User: How can a nanobody grip a surface that mixes greasy side chains with acidic ones, covering the first without stranding the charges of the second? The target is the dehydratase FabZ from an unclassified Spirochaetota bacterium.

Target: MSIEEVKKYLPHRHPFLFIDRVTEIREDGLTAIKNVTGNEDYFMGHFPGYPVMPGVLQLEAMAQAGALFVIKKYDLGSKPVYFMAINKVKFRNQVVPGDTLRIEVNLERFGGKVARVHGKGFVGEKLTIEAEMIAMIER

Starting nanobody: DVQLQESGGGLVQAGGSLRLSCAASGSIDRFKLIGWWRQAPGKEREFVARIASGGMILLADSVKGRFTISIDSAENTLALQMNRLKPEDTAVYYCFAFNRRLYWGQGTQVTVSS

This is the structural model for those sequences.
Amino acid sequence: MSIEEVKKYLPHRHPFLFIDRVTEIREDGLTAIKNVTGNEDYFMGHFPGYPVMPGVLQLEAMAQAGALFVIKKYDLGSKPVYFMAINKVKFRNQVVPGDTLRIEVNLERFGGKVARVHGKGFVGEKLTIEAEMIAMIER
Amino acid sequence: DVQLQESGGGLVQAGGSLRLSCAASGSIDRFKLIGWWRQAPGKEREFVARIASGGMILLADSVKGRFTISIDSAENTLALQMNRLKPEDTAVYYCFAFNRRLYWGQGTQVTVSS
């Protein structure tokens, strides 16, 4: 799934779209990537001489990947995913310029208008972020 | 240059309520993300809540049903209504905002006593 195909599902746009492409679609999950370059605006002032992708933005990338999976799996069109809860957020390794952040999301449960999705972020084999997300979906 | 200033922190009894506010220089509606993180003594910062563009809200499970995040466009402020407070909610609460860069406030102390 190319970036142009991602844009058909997600309403997010540059500079707030953090999914560059989907590399794998599974029955109960997907894998997406964000290429993290030296030109990212959020490195300005974060931090001088020590560029690190903010944890809040890693979390947002994961939420976008989770939303993308749910929208595609349940054929929701371009409807926004509302009201998500996040549990057990863990940050392990940093993400720096030149890294590719790989985000793996897997559906754990869907009932009514609520989907529970487990997410993990990686750079190579190093875990950067892990969380459990709860999305509210309006059909 | 964006400046964020939190207010509304303080000491409150368990089960009580507080309302935090975050004032931004310039229009608060320009941000793609705006929300709250908190840091308890000796712990890492913890996500609390955020509003994304389009009005999408994300809450940490630990505060779901007790905290409500909102934007007051007339006051140009972000608010966090905290109800049924617990001692484990004791922390410095930080406002954050993102459009192209990430901005943080200075923090406001919330202390919940038993």

Reply: The structures and outcomes here are all computed predictions, untested by experiment. Numbering is sequential along each chain, not by an antibody scheme. Each trial makes replacements in the template, the best nanobody so far.

User: Binder Leu59 pairs backbones with target Ile86, and binder Leu102 rests against target Pro54 and Val56. Does p.Leu59Glu/p.Leu102Arg tend to improve or spoil binding?

Reply: It is predicted to spoil it badly, leaving no reliable pose. Arginine probably suits that nonpolar patch poorly, though either replacement could be responsible.

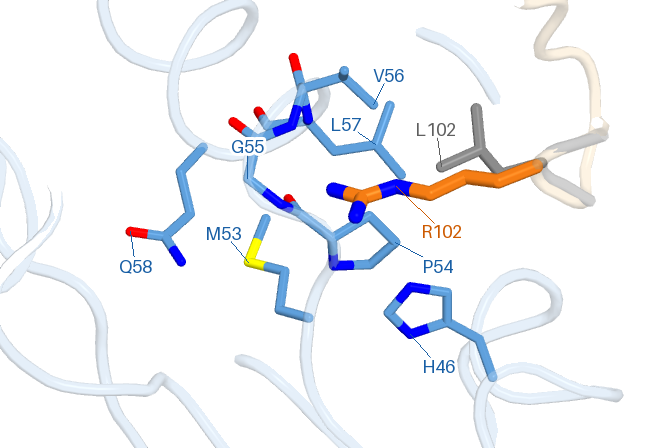
p.Leu102Arg overlaid on the template's pose near target Pro54 and Val56, with the old side chain gray, the new orange and target residues blue. Only one of the repeated predictions is pictured each time, with dashes for its possible hydrogen bonds; a bond that most other predictions lack is treated as absent in the text.

User: Binder Ala52 has no steady target contact. Should p.Ala52Gly go into affinity maturation?

Reply: No; it undermines predicted binding, and the pose becomes uncertain. Contacts don't explain this; glycine may loosen CDR2.

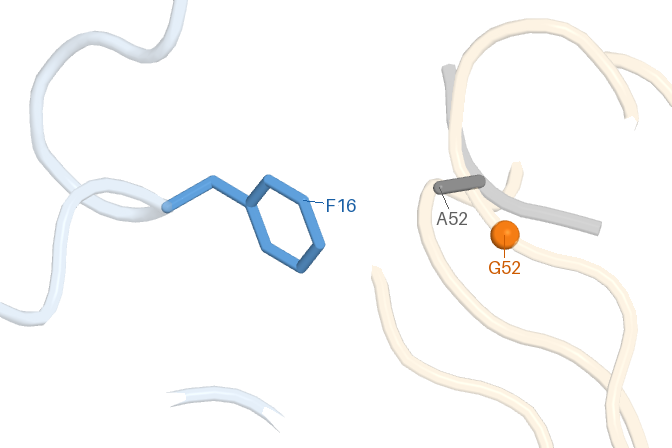
p.Ala52Gly near target Phe16.

User: Binder Ile57 grazes target Phe83 and Met84, while binder Arg100 forms a salt bridge with target Asp41. Before I order p.Ile57Val/p.Arg100Ile, does it hurt?

Reply: Yes, modelled binding suffers, with no dependable placement. Losing the charge pair is a plausible cause, though not isolated here.

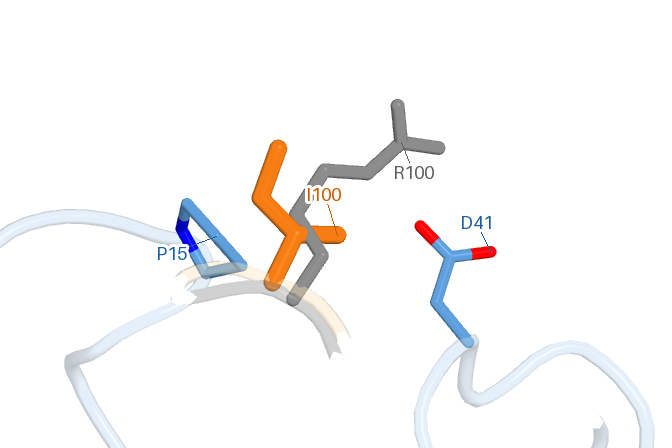
p.Arg100Ile near target Pro15 and Asp41.

User: Binder Leu102, in CDR3, meets target Pro54 and Val56. Does p.Leu102Val enhance binding?

Reply: Yes, predicted binding improves, and this becomes the template. Valine keeps both contacts and adds target Leu57, while binder Asp61 and Lys64 gain contacts with target Ala85 and Met84, respectively. The shorter side chain may let the nanobody settle closer.

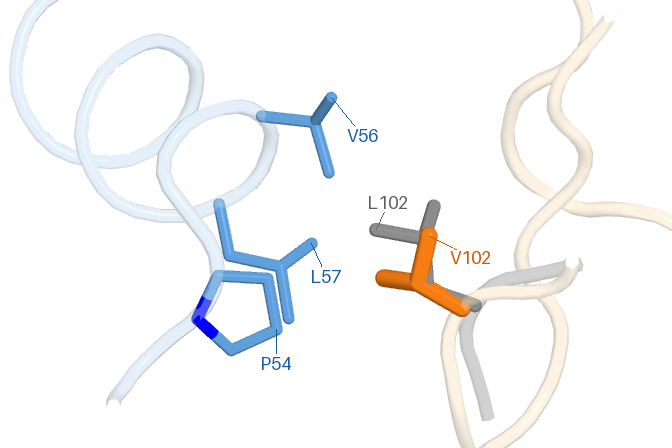
p.Leu102Val near target Pro54, Val56 and Leu57.

User: Binder Leu33 touches target Phe16 and Glu60, and binder Leu59 pairs backbones with target Ile86. With p.Leu33Asn/p.Leu59Gly, would the nanobody hold more firmly?

Reply: No, far less firmly in the prediction, and no clear pose emerges. Asparagine may weaken nonpolar packing, while glycine may make the paired backbone too flexible.

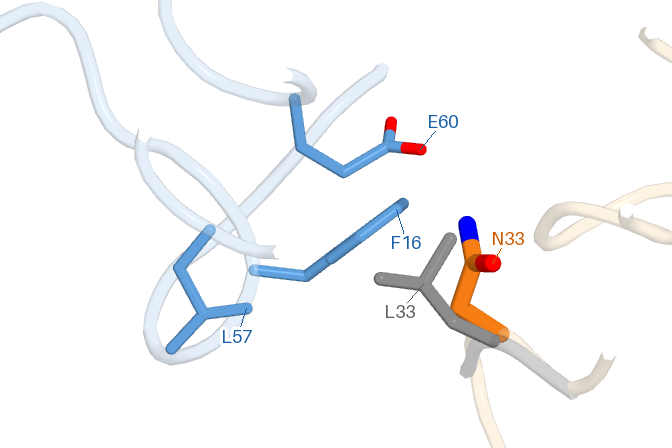
p.Leu33Asn overlaid near target Phe16, Leu57 and Glu60.

User: Binder Arg100 pairs with target Asp41 and bonds backbone to backbone with target Tyr42. Binder Arg101 lies against target Met44, hydrogen-bonding to its backbone. Does p.Arg100Gly/p.Arg101Phe improve or spoil binding?

Reply: It severely spoils computed binding, leaving the placement unresolved. Neither new residue offers arginine's charge or side-chain hydrogen bonds, which probably anchor CDR3.

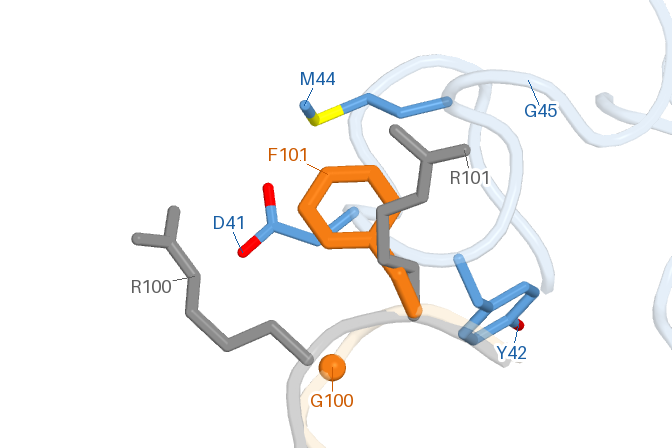
p.Arg100Gly/p.Arg101Phe overlaid near target Asp41, Tyr42 and Met44.

User: Binder Ile57 brushes target Phe83, and binder Phe96 sits against target Val56. Should p.Ile57Leu/p.Phe96Trp go forward?

Reply: No; it greatly undermines expected binding, with no trustworthy pose. Tryptophan may be too bulky, but this trial cannot separate the replacements.

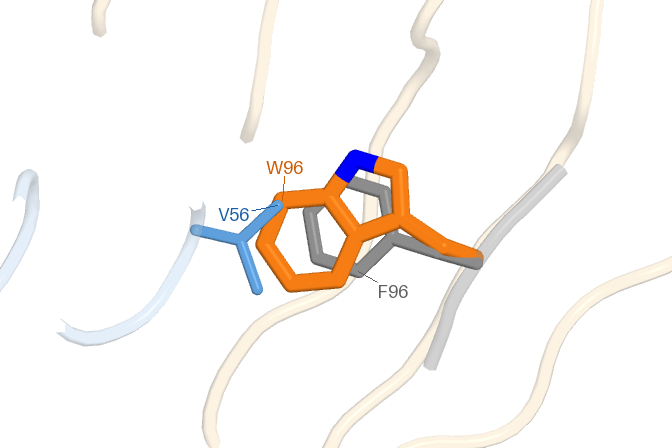
p.Phe96Trp near target Val56.

User: Binder Arg100 engages target Asp41 and Tyr42. Before I order p.Arg100Met alone, does it hurt?

Reply: Yes, predicted binding suffers greatly, and the pose is uncertain. Methionine is long and flexible but uncharged, suggesting that the salt bridge matters.

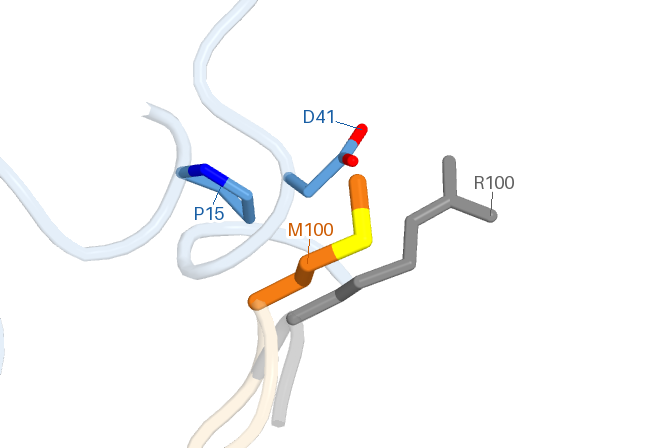
p.Arg100Met overlaid near target Pro15 and Asp41.

User: Binder Leu58, in CDR2, nestles against target Phe83 and Ile86. Does p.Leu58Asp enhance binding?

Reply: No, it sharply reduces modelled binding and yields no convincing arrangement. Burying a carboxylate among hydrophobic groups probably strips away its water without compensation.

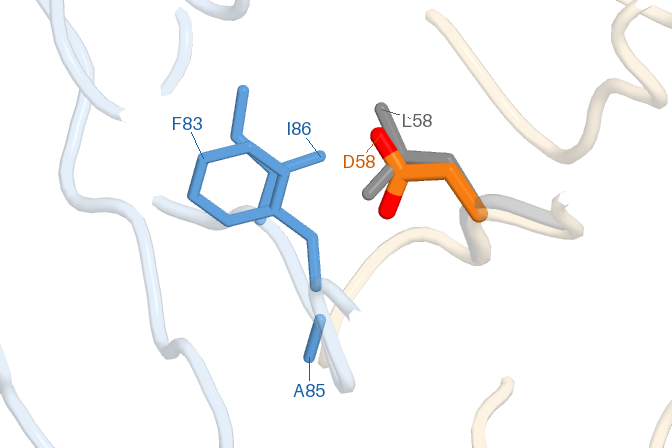
p.Leu58Asp overlaid near target Phe83, Ala85 and Ile86.

User: Binder Phe96 contacts target Val56. With p.Phe96Trp alone, would the grip be firmer?

Reply: No, it is predicted to be much weaker, without a settled pose. This replacement is enough to do harm by itself, perhaps because the larger ring crowds the interface.

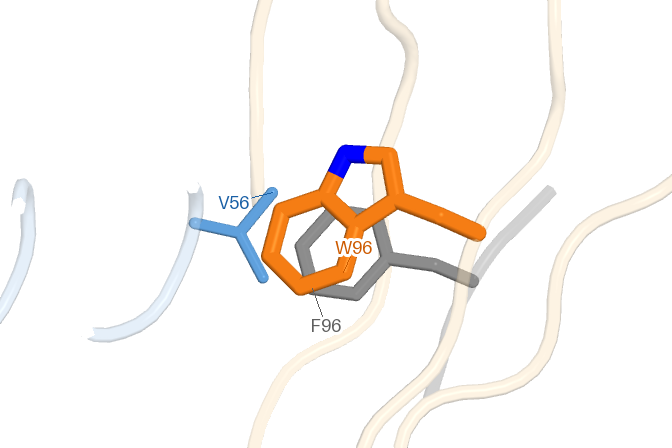
p.Phe96Trp beside target Val56.

User: Binder Lys32 leans on target Phe16, and binder Arg101 touches and hydrogen-bonds to target Met44. Does p.Lys32Ile/p.Arg101Leu improve or spoil binding?

Reply: It badly spoils predicted binding, with no reliable placement. Leucine cannot supply arginine's polar interactions, and branched isoleucine may fit CDR1 poorly; either could matter.

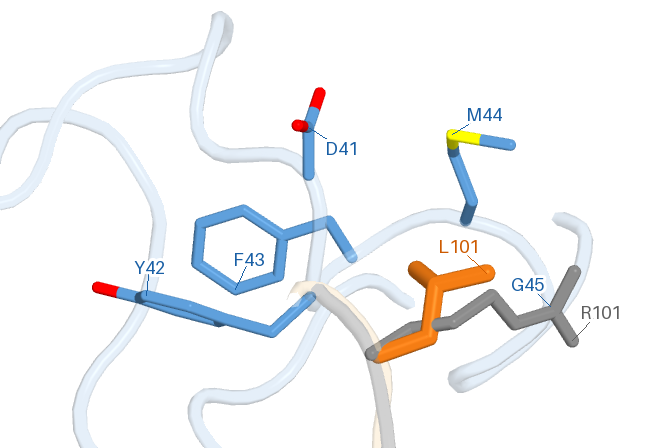
p.Arg101Leu overlaid near target Tyr42, Phe43 and Met44.

User: Binder Leu33 lies against target Phe16 and Glu60. Should p.Leu33His go into affinity maturation?

Reply: No; it strongly undermines computed binding, leaving the pose in doubt. A flat, polar ring probably cannot reproduce leucine's fit, even with an acid nearby.

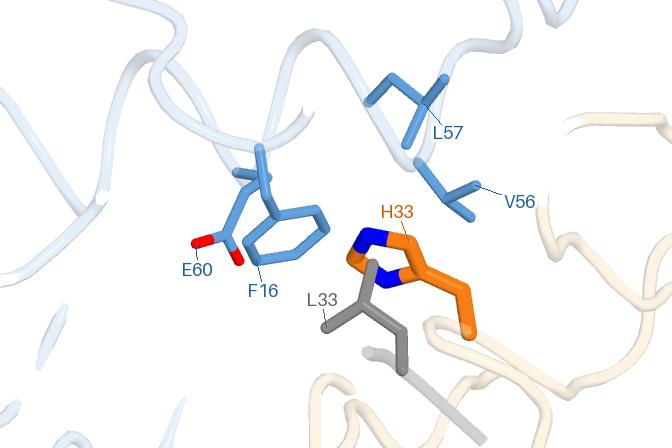
p.Leu33His near target Phe16, Val56, Leu57 and Glu60.

User: Binder Arg50 forms a salt bridge with target Glu60, and binder Ala52 now skims target Phe16. Before I order p.Arg50Gly/p.Ala52Pro, does it hurt?

Reply: Yes, expected binding suffers heavily, and no clear pose remains. Glycine removes the charge partner and proline may distort CDR2, but their shares are unknown.

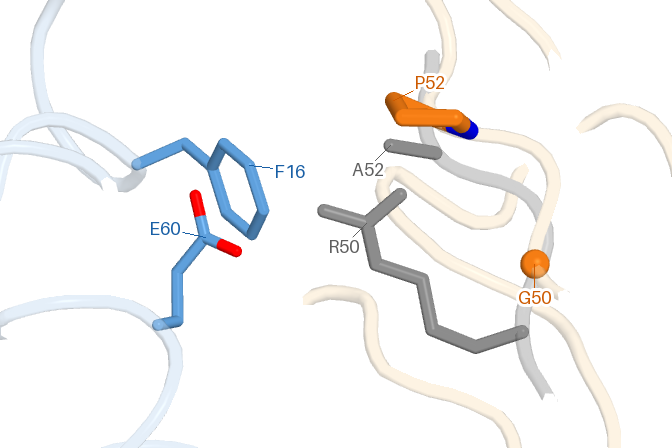
p.Arg50Gly/p.Ala52Pro near target Phe16 and Glu60.

User: Binder Lys32 meets target Phe16, while binder Leu58 meets target Phe83 and Ile86. Does p.Lys32Leu/p.Leu58Met enhance binding?

Reply: Yes, it enhances predicted binding, and both replacements join the template. Leucine keeps target Phe16 and adds Pro15, while methionine retains the old partners. A greasier CDR1 or a more adaptable CDR2 side chain could explain the gain.

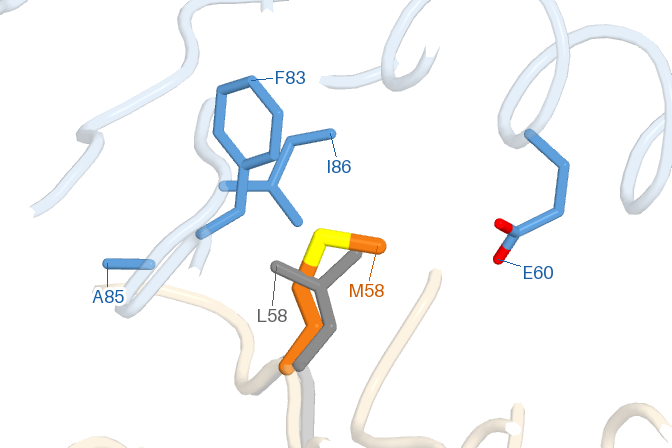
p.Leu58Met near target Phe83, Ala85 and Ile86.

User: Binder Leu33 touches target Phe16 and Glu60; binder Val102 touches target Pro54, Val56 and Leu57. With p.Leu33Ile/p.Val102Leu, would the nanobody hold more firmly?

Reply: No, far less firmly as modelled. Isoleucine keeps the same partners, but binder Leu102 misses target Leu57, and binder Arg101 loses its hydrogen bond to target Met44. Undoing the helpful valine probably contributes, and isoleucine's shape may too.

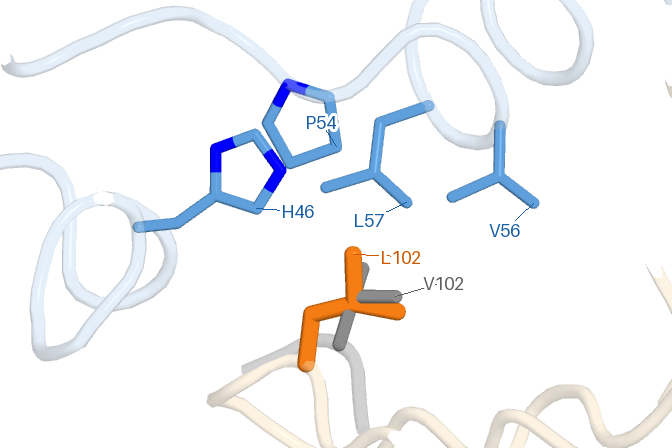
p.Val102Leu near target Pro54, Val56 and Leu57.

User: Binder Leu32 covers target Pro15 and Phe16, and binder Met56 contacts target Pro80 and Tyr82. Does p.Leu32Tyr/p.Met56Phe improve or spoil binding?

Reply: It greatly improves predicted binding, and both replacements are kept. Tyrosine retains both partners, phenylalanine keeps only target Tyr82, and binder Leu59 gains a backbone hydrogen bond with target Met84. Aromatic rings may fit these ring-bearing patches better, though neither replacement can be credited alone.

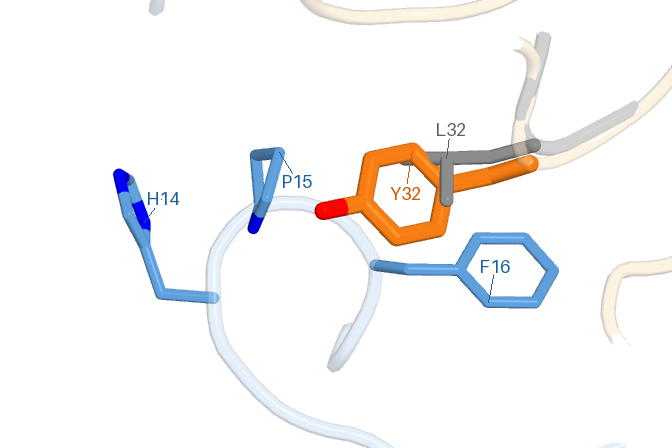
p.Leu32Tyr near target His14, Pro15 and Phe16.

User: Which design is best overall?

Reply: The one carrying p.Lys32Tyr/p.Met56Phe/p.Leu58Met/p.Leu102Val. Its predicted binding is far better than the starting nanobody's, and its interface is modelled with confidence.

Final nanobody: DVQLQESGGGLVQAGGSLRLSCAASGSIDRFYLIGWWRQAPGKEREFVARIASGGFIMLADSVKGRFTISIDSAENTLALQMNRLKPEDTAVYYCFAFNRRVYWGQGTQVTVSS

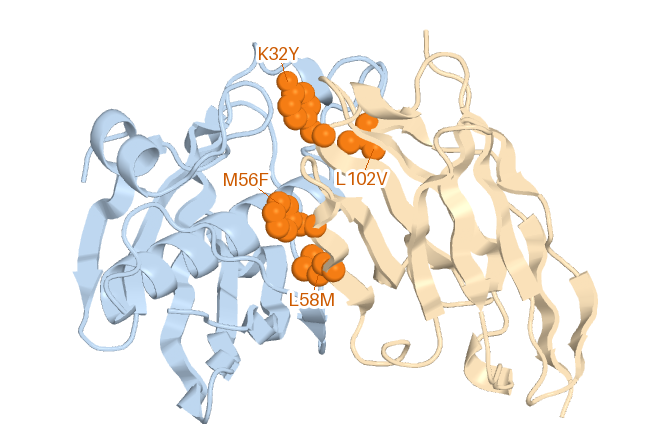
The final complex, with the target pale blue, the binder pale orange and side chains that differ from the start as orange spheres.

User: What does this target want from a binder?

Reply: The predictions favor closely fitted nonpolar packing, with a positive partner for each contacted acid. Binder Arg50 and Arg100 pair with target Glu60 and Asp41, while binder Leu59 and Asp61 pair backbones with the target strand around Ile86.

They favor aromatic rings at binder positions 32 and 56, taken together, along with leucine at 33, a hydrophobic chain such as methionine at 58, phenylalanine at 96 and compact valine at 102. Binder Trp37, Phe47 and Phe98 also line the interface, though no trial varies them. Binder Arg101 is worth keeping against target Met44, although it is never replaced alone and the best design lacks its hydrogen bond.

On the binder, the predictions argue against removing the charge at 100, and against aspartate at 58, polar residues at 33, tryptophan at 96 and glycine at 52.